# Fitting a nanobody to a polar patch on a DUF438 protein

A surface made of charged side chains, small residues and exposed backbone offers little oily area to bury. A binder has to fit it closely while making up for the water it displaces from polar groups. That was the problem posed by this site on a bacterial DUF438 domain-containing protein, which spans a helix end, a strand and the loops beside them.

Target sequence: MSEFIDNEGRIILPTGSLSVSELVSLLNTIPIEVTFVDAQDTVRYFSQAKDRVFTRTRAIIGRKVQQCHPPASVPLVQKILDDFRSGARDSAAFWITHKQKFVHIEYFALRNEQGGYLGTLEVTQDLTERKKLEGERRLDGP

Starting nanobody: QVQLQESGGGLVQPGGSLRLSCAASGTSSISRAVGWYRQAPGKERELVASILADDTTYYAESVEGRFTISRDNVKNTLYLQMNSLKPEDTAMYYCRDIYRGSWGQGTQVTVSS

Computed backbone of the complex, before any changes:
């Protein structure tokens, strides 16, 4: 039995616990696409969000993230990873128009409580509809 | 409340040396990943040097070979030894817990003949 898994098979976290099924559903339900690259630049995980902006297949799992980018982009990706590893920056963001959608992409350095680099999280969001919101719509709305 | 306090800045001639100190208190610790950053007028804040919990160090290319980051866990103090200083090293220097502590007021380093 792992020290991070309880007797019911739940993952023990600082603020609670989740079953694997709950964690998978949580990650696939939030309206963002995540990709996790570990500290050795290896792609380890991506979420299967509904209506993804960018197609992903399991073929990328276990590859170096540099191998998943066009050659012209590799120096820029490498710079971001090096900056995250050294602490030069903790995030990098950009946004584009892709197939008539406003797509926001942000990379985050993930760190443990010692400041050690755990890897990089890519977060992709289709903000086309959300950037149009104005005013309020409250829970007890019309 | 200030958790990291920088000191040791000053005016120095090109080729000179300075030693910056950063005292940690409160929730900040120099035994974790910590770094020195600088900001010159009109420029973005940039990493100068960092030291990780396992003592792995990183240096900006512009200072490698001239600056040395170190720490004293007994005194809970981070140091930056700056040698062969150049006018382009003129900036406000900050220390920071890389896990994202607050920024202090910094210490000014001015390299001018």
């Amino acid at each position: 039995m792992s020290e991070f898994i309880d007797n019911e098979g739940r993952i023990i976290l600082p603020t609670g616990s989740l079953s694997v099924s709950e964690l998978v559903s949580l990650l696939n339900t939030i309206p963002i696409e995540v990709t996790f690259v570990d500290a050795q630049d290896t792609v380890r995980y991506f979420s299967q969000a509904k209506d993804r902006v960018f197609t992903r297949t399991r073929a990328i799992i276990g590859r170096k993230v540099q191998q998943c980018h066009p050659p012209a982009s590799v120096p820029l990706v490498q710079k971001i990873l090096d900056d995250f590893r050294s602490g030069a920056r903790d995030s990098a963001a950009f946004w584009i128009t892709h197939k008539q959608k406003f797509v926001h992409i942000e990379y985050f350095a993930l760190r443990n409580e010692q400041g050690g680099y755990l890897g990089t999280l890519e977060v992709t969001q289709d903000l086309t509809e959300r950037k149009k919101l104005e005013g309020e719509r409250r829970l007890d709305g019309p | 409340q200030v958790q990291l306090q920088e000191s040791g800045g000053g005016l120095v001639q090109p080729g000179g040396s300075l030693r910056l100190s950063c005292a940690a208190s409160g929730t900040s610790s120099i035994s974790r990943a910590v770094g020195w950053y600088r900001q010159a007028p009109g420029k973005e804040r940039e990493l100068v040097a960092s030291i990780l919990a396992d003592d792995t160090t990183y240096y900006a290319e512009s200072v490698e070979g001239r600056f040395t980051i170190s720490r004293d866990n007994v005194k809970n103090t981070l140091y930056l030894q700056m040698n062969s200083l150049k006018p382009e090293d003129t900036a406000m220097y900050y220390c920071r817990d890389i896990y994202r502590g607050s920024w202090g007021q910094g210490t000014q380093v001015t390299v001018s003949s």

Nothing was tested at the bench: all structures and effects on binding are a model's predictions. Residues are numbered sequentially along each chain, without an antibody numbering scheme.

At the start, the nanobody's framework residues Y37 and L47 and CDR2 residues S50 and Y58 met target R85 through A88. Its CDR1 residues R32 and A33 and CDR3 residues I98 and Y99 met target R111 through G115. Each round altered the parent sequence, meaning the best nanobody so far.

## Round 1: S50V

Placing S50V in CDR2 made the nanobody much less likely to bind, by the model. The serine had hydrogen-bonded to the backbone of target S86, whereas the variant had no reliable placement. Valine cannot make that side-chain bond and probably left a backbone group without a partner. The parent stayed.

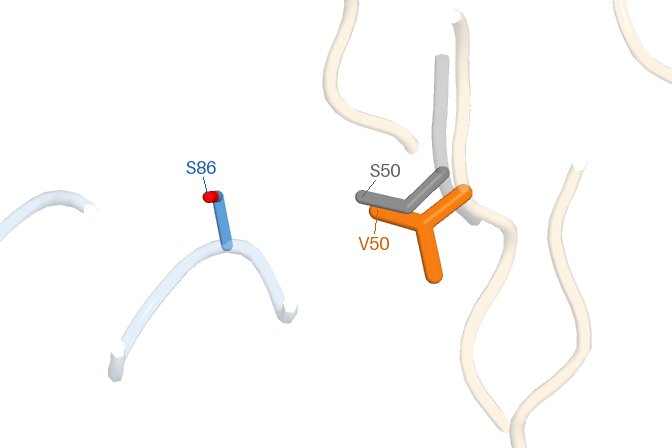
S50V beside target S86, with the old side chain gray, the new one orange and target residues blue. Dashes in these pictures mark polar contacts in a single prediction; the discussion ignores those that don't recur across predictions.

## Round 2: L52F

With L52F in CDR2, the model judged binding more likely. Leucine had only grazed target R85, while phenylalanine rested against target S86 and G115. Its flat ring plausibly suited these small residues and bridged the two halves of the site. This variant became the parent sequence.

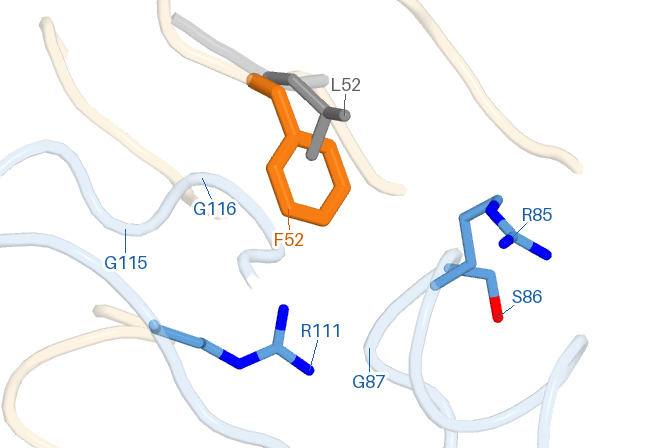
L52F among target R85, S86, R111 and G115.

## Round 3: R32S and Y99L

Together, R32S in CDR1 and Y99L in CDR3 sharply lowered the predicted likelihood of binding. Arginine had lain against target Q114, and tyrosine across target R111, N112, E113 and G115. No dependable complex emerged. Shrinking both may have removed too much support from one loop, though neither could be blamed individually. Both were dropped.

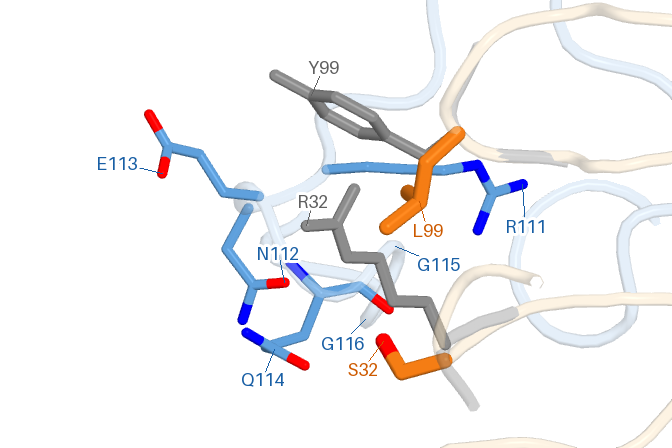
R32S and Y99L laid onto the parent's pose near target R111 through G116.

## Round 4: F52Y and I98L

The variant carrying F52Y and I98L was far less likely to bind, according to the model, and was discarded. Contacts from F52 to target S86 and G115, and from CDR3's I98 to target R111, gave way to an uncertain pose. Either the added hydroxyl or the shifted branch could have spoiled the fit.

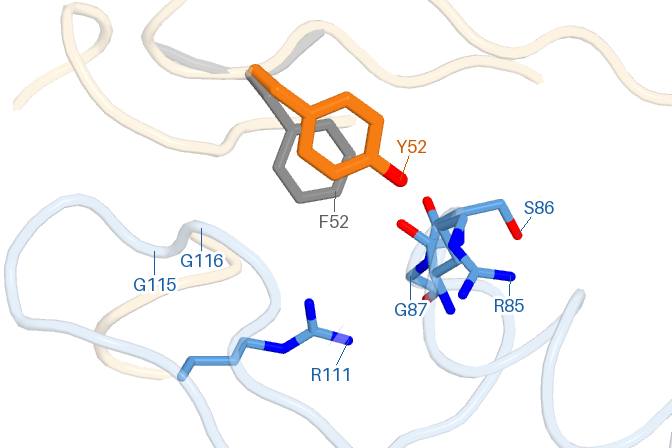
F52Y overlaid on the parent's pose near target S86 and G115.

## Round 5: F52Y and Y58R

Pairing F52Y with Y58R, also in CDR2, made predicted binding much less likely. The Y58 ring had leaned on target R85 and S86, and the variant could not be placed with confidence. Arginine may have been repelled by target R85, but F52Y, shared with the previous round, was also a suspect. Neither was kept.

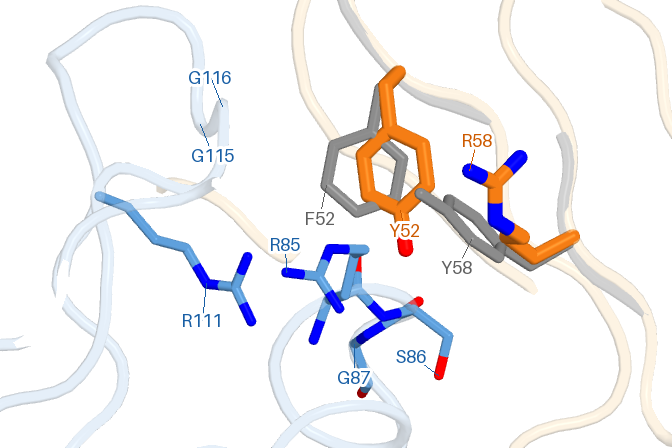
F52Y and Y58R laid onto the parent's pose by target R85, S86 and G115.

## Round 6: Y99K

On its own, Y99K cut the modelled chance of binding steeply. Tyrosine had covered target R111, N112, E113 and G115, while lysine yielded no trustworthy pose. Despite the acidic target E113 nearby, a positive charge seemed unwelcome, perhaps because of target R111 or the cost of shedding water. The parent was retained.

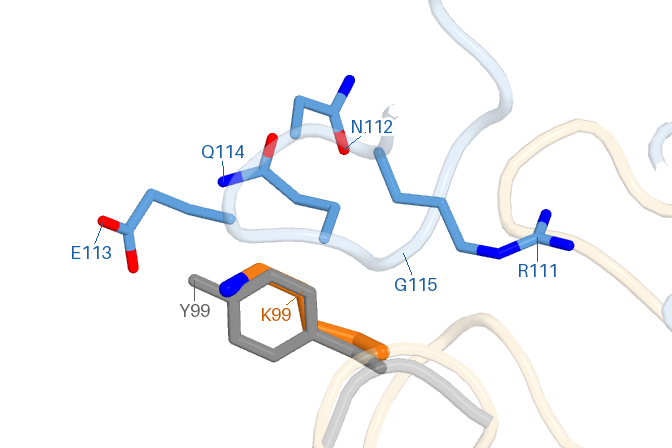
Y99K beside target R111 through G115.

## Round 7: A33G and V34T

The CDR1 pair A33G and V34T left the nanobody about as likely to bind, by the model. Glycine lost alanine's contact with target G115 but kept the backbone-to-backbone hydrogen bond with target Q114, which needs no side chain. Neither residue at nanobody position 34 touched the target steadily. The pair was not adopted.

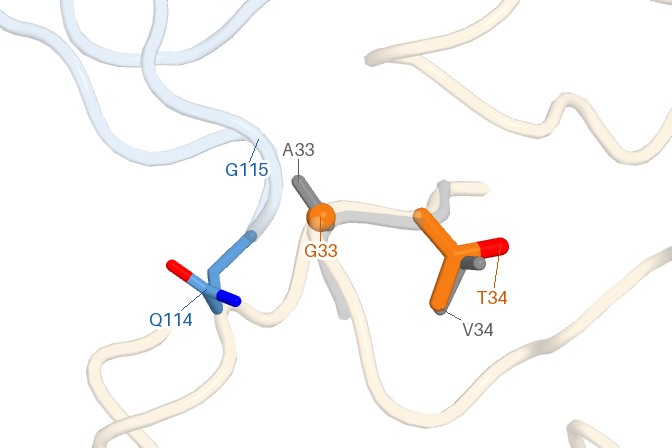
A33G and V34T near target Q114 and G115.

## Round 8: Y99G and G101N

Introducing Y99G and G101N into CDR3 made binding more likely in the model. Tyrosine's broad contact shrank to glycine's light brush with target E113, Q114 and G115, and nanobody position 101 had no lasting contact before or after. The contacts did not explain the gain, though glycine may have let CDR3 bend more comfortably. Both replacements entered the parent sequence.

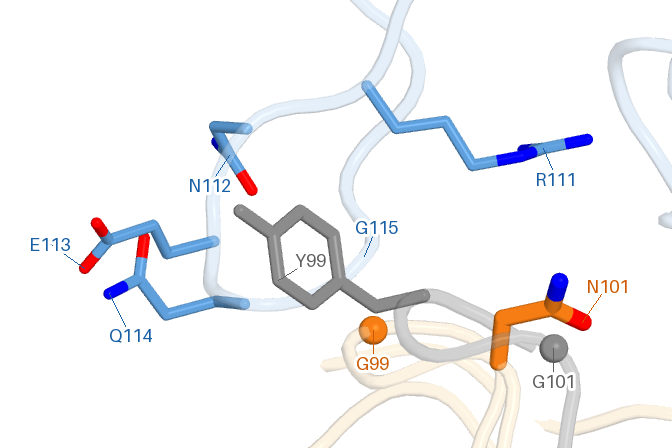
Y99G and G101N near target R111 through G115.

## Round 9: G99K

G99K left the nanobody much less likely to bind, by the model, and was rejected. Glycine's slight contact with target E113 through G115 gave way to an unresolved pose. Lysine had now fared badly against both tyrosine and glycine, which implicated its own chemistry beyond the loss of a ring.

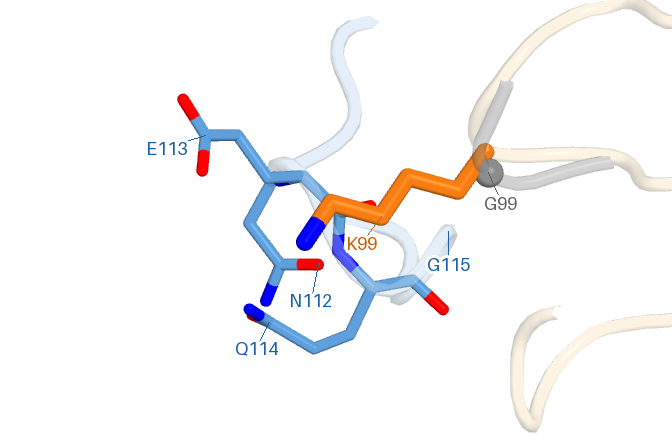
G99K overlaid on the parent's pose near target N112 through G115.

## Round 10: S31G and R96Y

The predicted likelihood of binding fell a long way with S31G in CDR1 and R96Y in CDR3. Serine had merely skimmed target Q114, but arginine had formed a salt bridge with target D90. The variant had no convincing pose. Losing that charge pair was the likelier cause, although the replacements were not separated. The parent stood.

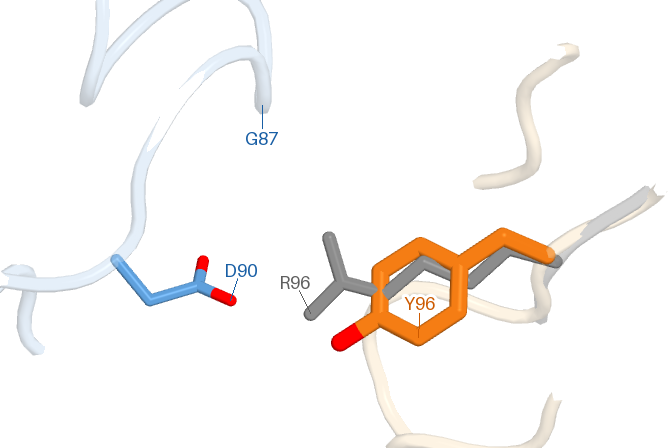
R96Y laid onto the parent's pose beside target G87 and D90.

## Round 11: S50L and F52L

Combining S50L with F52L gave a nanobody the model considered far less likely to bind. Both original residues had engaged target S86, serine through a hydrogen bond and phenylalanine through packing, and no reliable complex remained. The result agreed with rounds 1 and 2, which had separately favored the hydroxyl and the ring. Both leucines were abandoned.

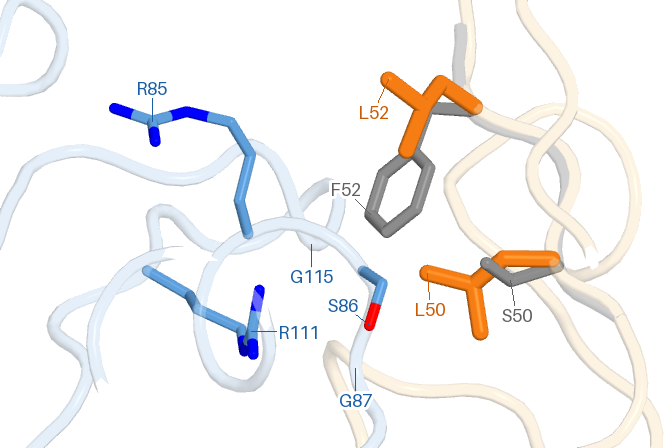
S50L and F52L overlaid on the parent's pose around target S86 and G115.

## Round 12: I30L and G99Y

With I30L in CDR1 and G99Y in CDR3, modelled binding became less likely. Tyrosine again covered target R111, N112, E113 and G115, and nanobody R32 gained a hydrogen bond to the backbone of target E113. Nanobody position 30 made no steady contact either way. More contact thus accompanied a poorer prediction, possibly through strain from either replacement. The parent remained.

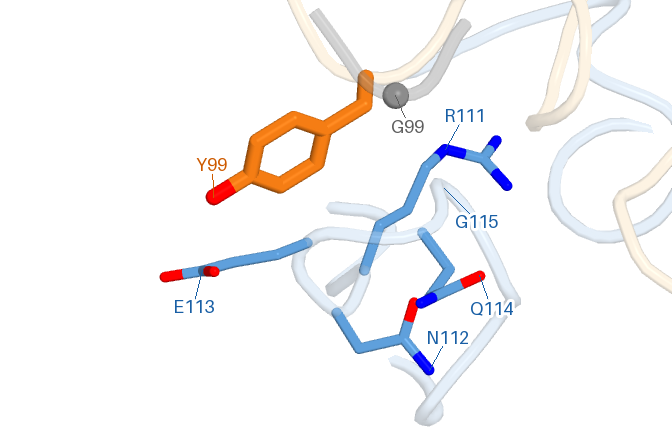
G99Y against target R111 through G115.

## Round 13: S31N and G99M

The model saw little difference in the likelihood of binding after S31N and G99M. Asparagine lost serine's faint contact with target Q114, while methionine settled against target N112 and G115. A long, neutral side chain could apparently fit, suggesting that lysine's difficulty had been charge more than length. Neither replacement was carried forward.

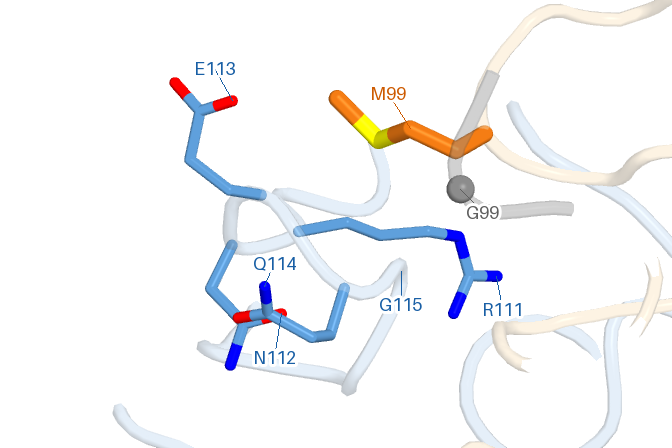
G99M next to target N112 and G115.

## Round 14: R32K

After R32K in CDR1, the nanobody was about equally likely to bind, by the model. Arginine and lysine both made only glancing contact with target Q114, so arginine's particular head group seemed to contribute little. The parent kept R32.

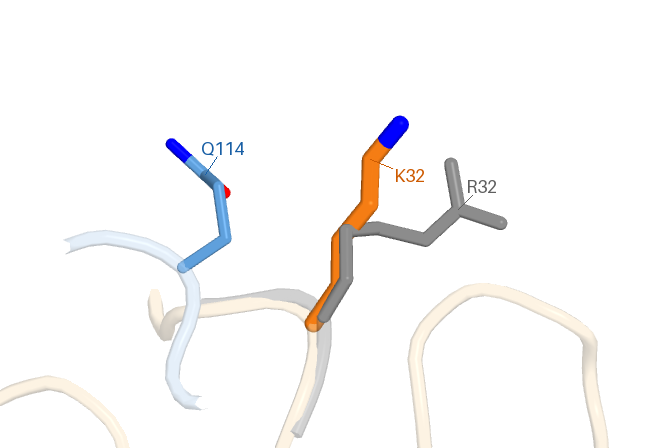
R32K beside target Q114.

## Round 15: R32W and A33G

R32W and A33G together raised the predicted likelihood of binding. Tryptophan packed against target Q114, which arginine had only brushed. In this parent, alanine had contacted target G115, whereas glycine restored the backbone hydrogen bond with target Q114. Removing the methyl may have let the backbones approach while the ring covered the glutamine. The pair passed into the parent sequence.

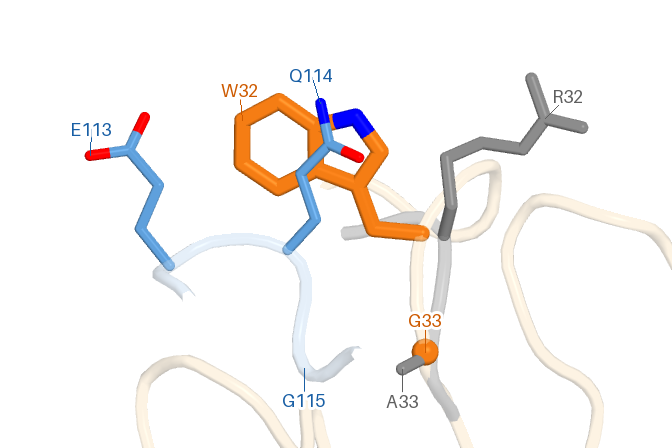
R32W and A33G near target E113, Q114 and G115.

## Round 16: R96T

By the model, R96T made binding much less likely. Short, neutral threonine could not reproduce arginine's salt bridge with target D90, and the pose became uncertain. This single replacement isolated the importance of nanobody R96, most plausibly as a charge partner. Arginine stayed.

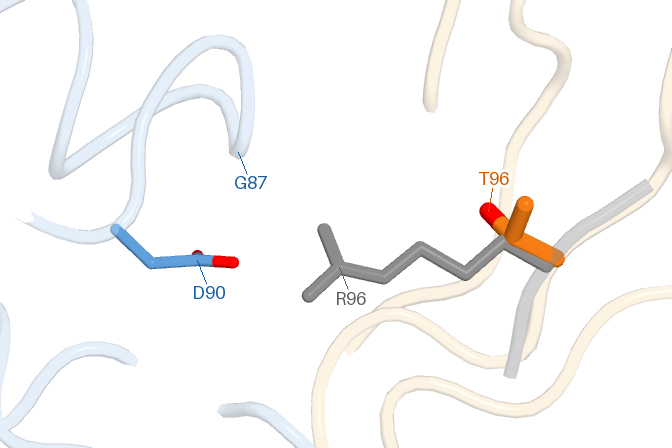
R96T laid onto the parent's pose near target G87 and D90.

## Round 17: W32K

W32K left the modelled chance of binding essentially level. Lysine packed against target Q114 as tryptophan had, presumably using its hydrocarbon stem. A ring was therefore not essential, which hinted that G33 mattered in round 15, although A33G with V34T had brought no gain in an earlier parent. W32 was retained.

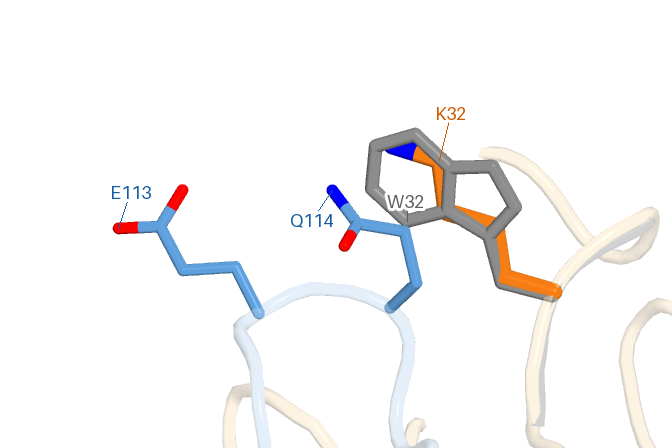
W32K beside target E113 and Q114.

## Round 18: F52W and R96N

The combination of F52W and R96N was much less likely to bind, by the model. It replaced both the ring on target S86 and G115 and the charge partner of target D90, leaving no credible pose. Losing arginine could have sufficed, so tryptophan's own effect remained unknown. The parent was unchanged.

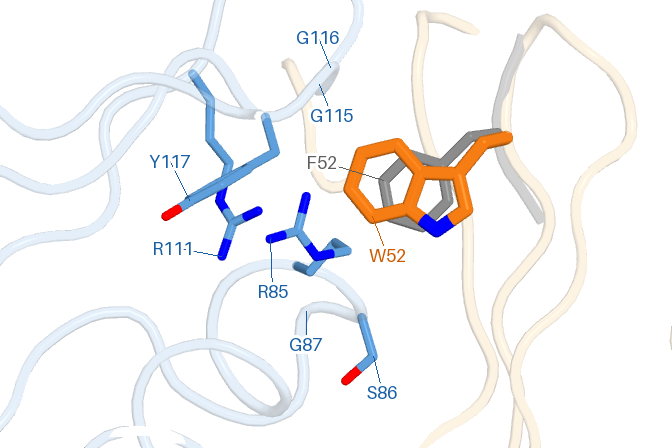
F52W overlaid on the parent's pose among target S86, R111 and G115.

## The resulting nanobody

The best design came from round 15 and carried R32W, A33G, L52F, Y99G and G101N. The model rated it far more likely to bind than the starting nanobody, with a confidently predicted interface.

Final sequence: QVQLQESGGGLVQPGGSLRLSCAASGTSSISWGVGWYRQAPGKERELVASIFADDTTYYAESVEGRFTISRDNVKNTLYLQMNSLKPEDTAMYYCRDIGRNSWGQGTQVTVSS

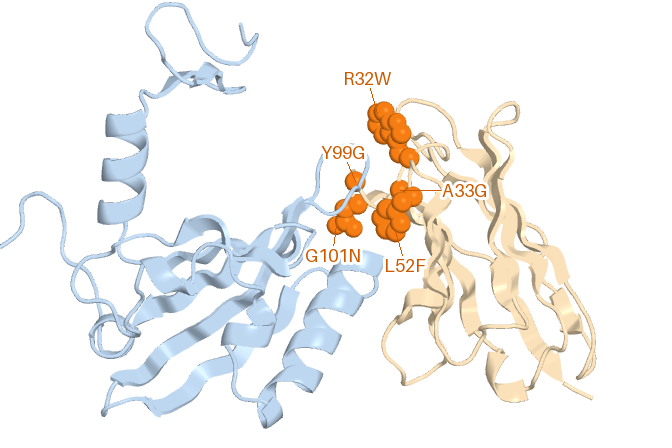
The final complex, with the target pale blue, the nanobody pale orange and side chains that differ from the start as orange spheres.

## What this target wants from a binder

The predictions favor precise polar partners: a small hydroxyl at nanobody position 50 for the backbone of target S86, and arginine at 96 for target D90. They also favor phenylalanine at 52, spanning target S86 and G115. In CDR1, they support glycine at 33, bonded to the backbone of target Q114, beside a residue at 32 long enough to pack on that glutamine, such as tryptophan or lysine.

Nanobody Y37 hydrogen-bonds to the backbone of target G87, L47 rests on target S86 and A88, Y58 on target R85 and S86, and I98 on target R111. These complete the modelled interface, though none was varied alone. At nanobody position 99, glycine suffices and methionine appears tolerated.

The predictions argue against lysine at nanobody position 99, hydrophobic replacements at 50 and neutral ones at 96. They also caution against adding bulk simply to increase contact with the target's loop.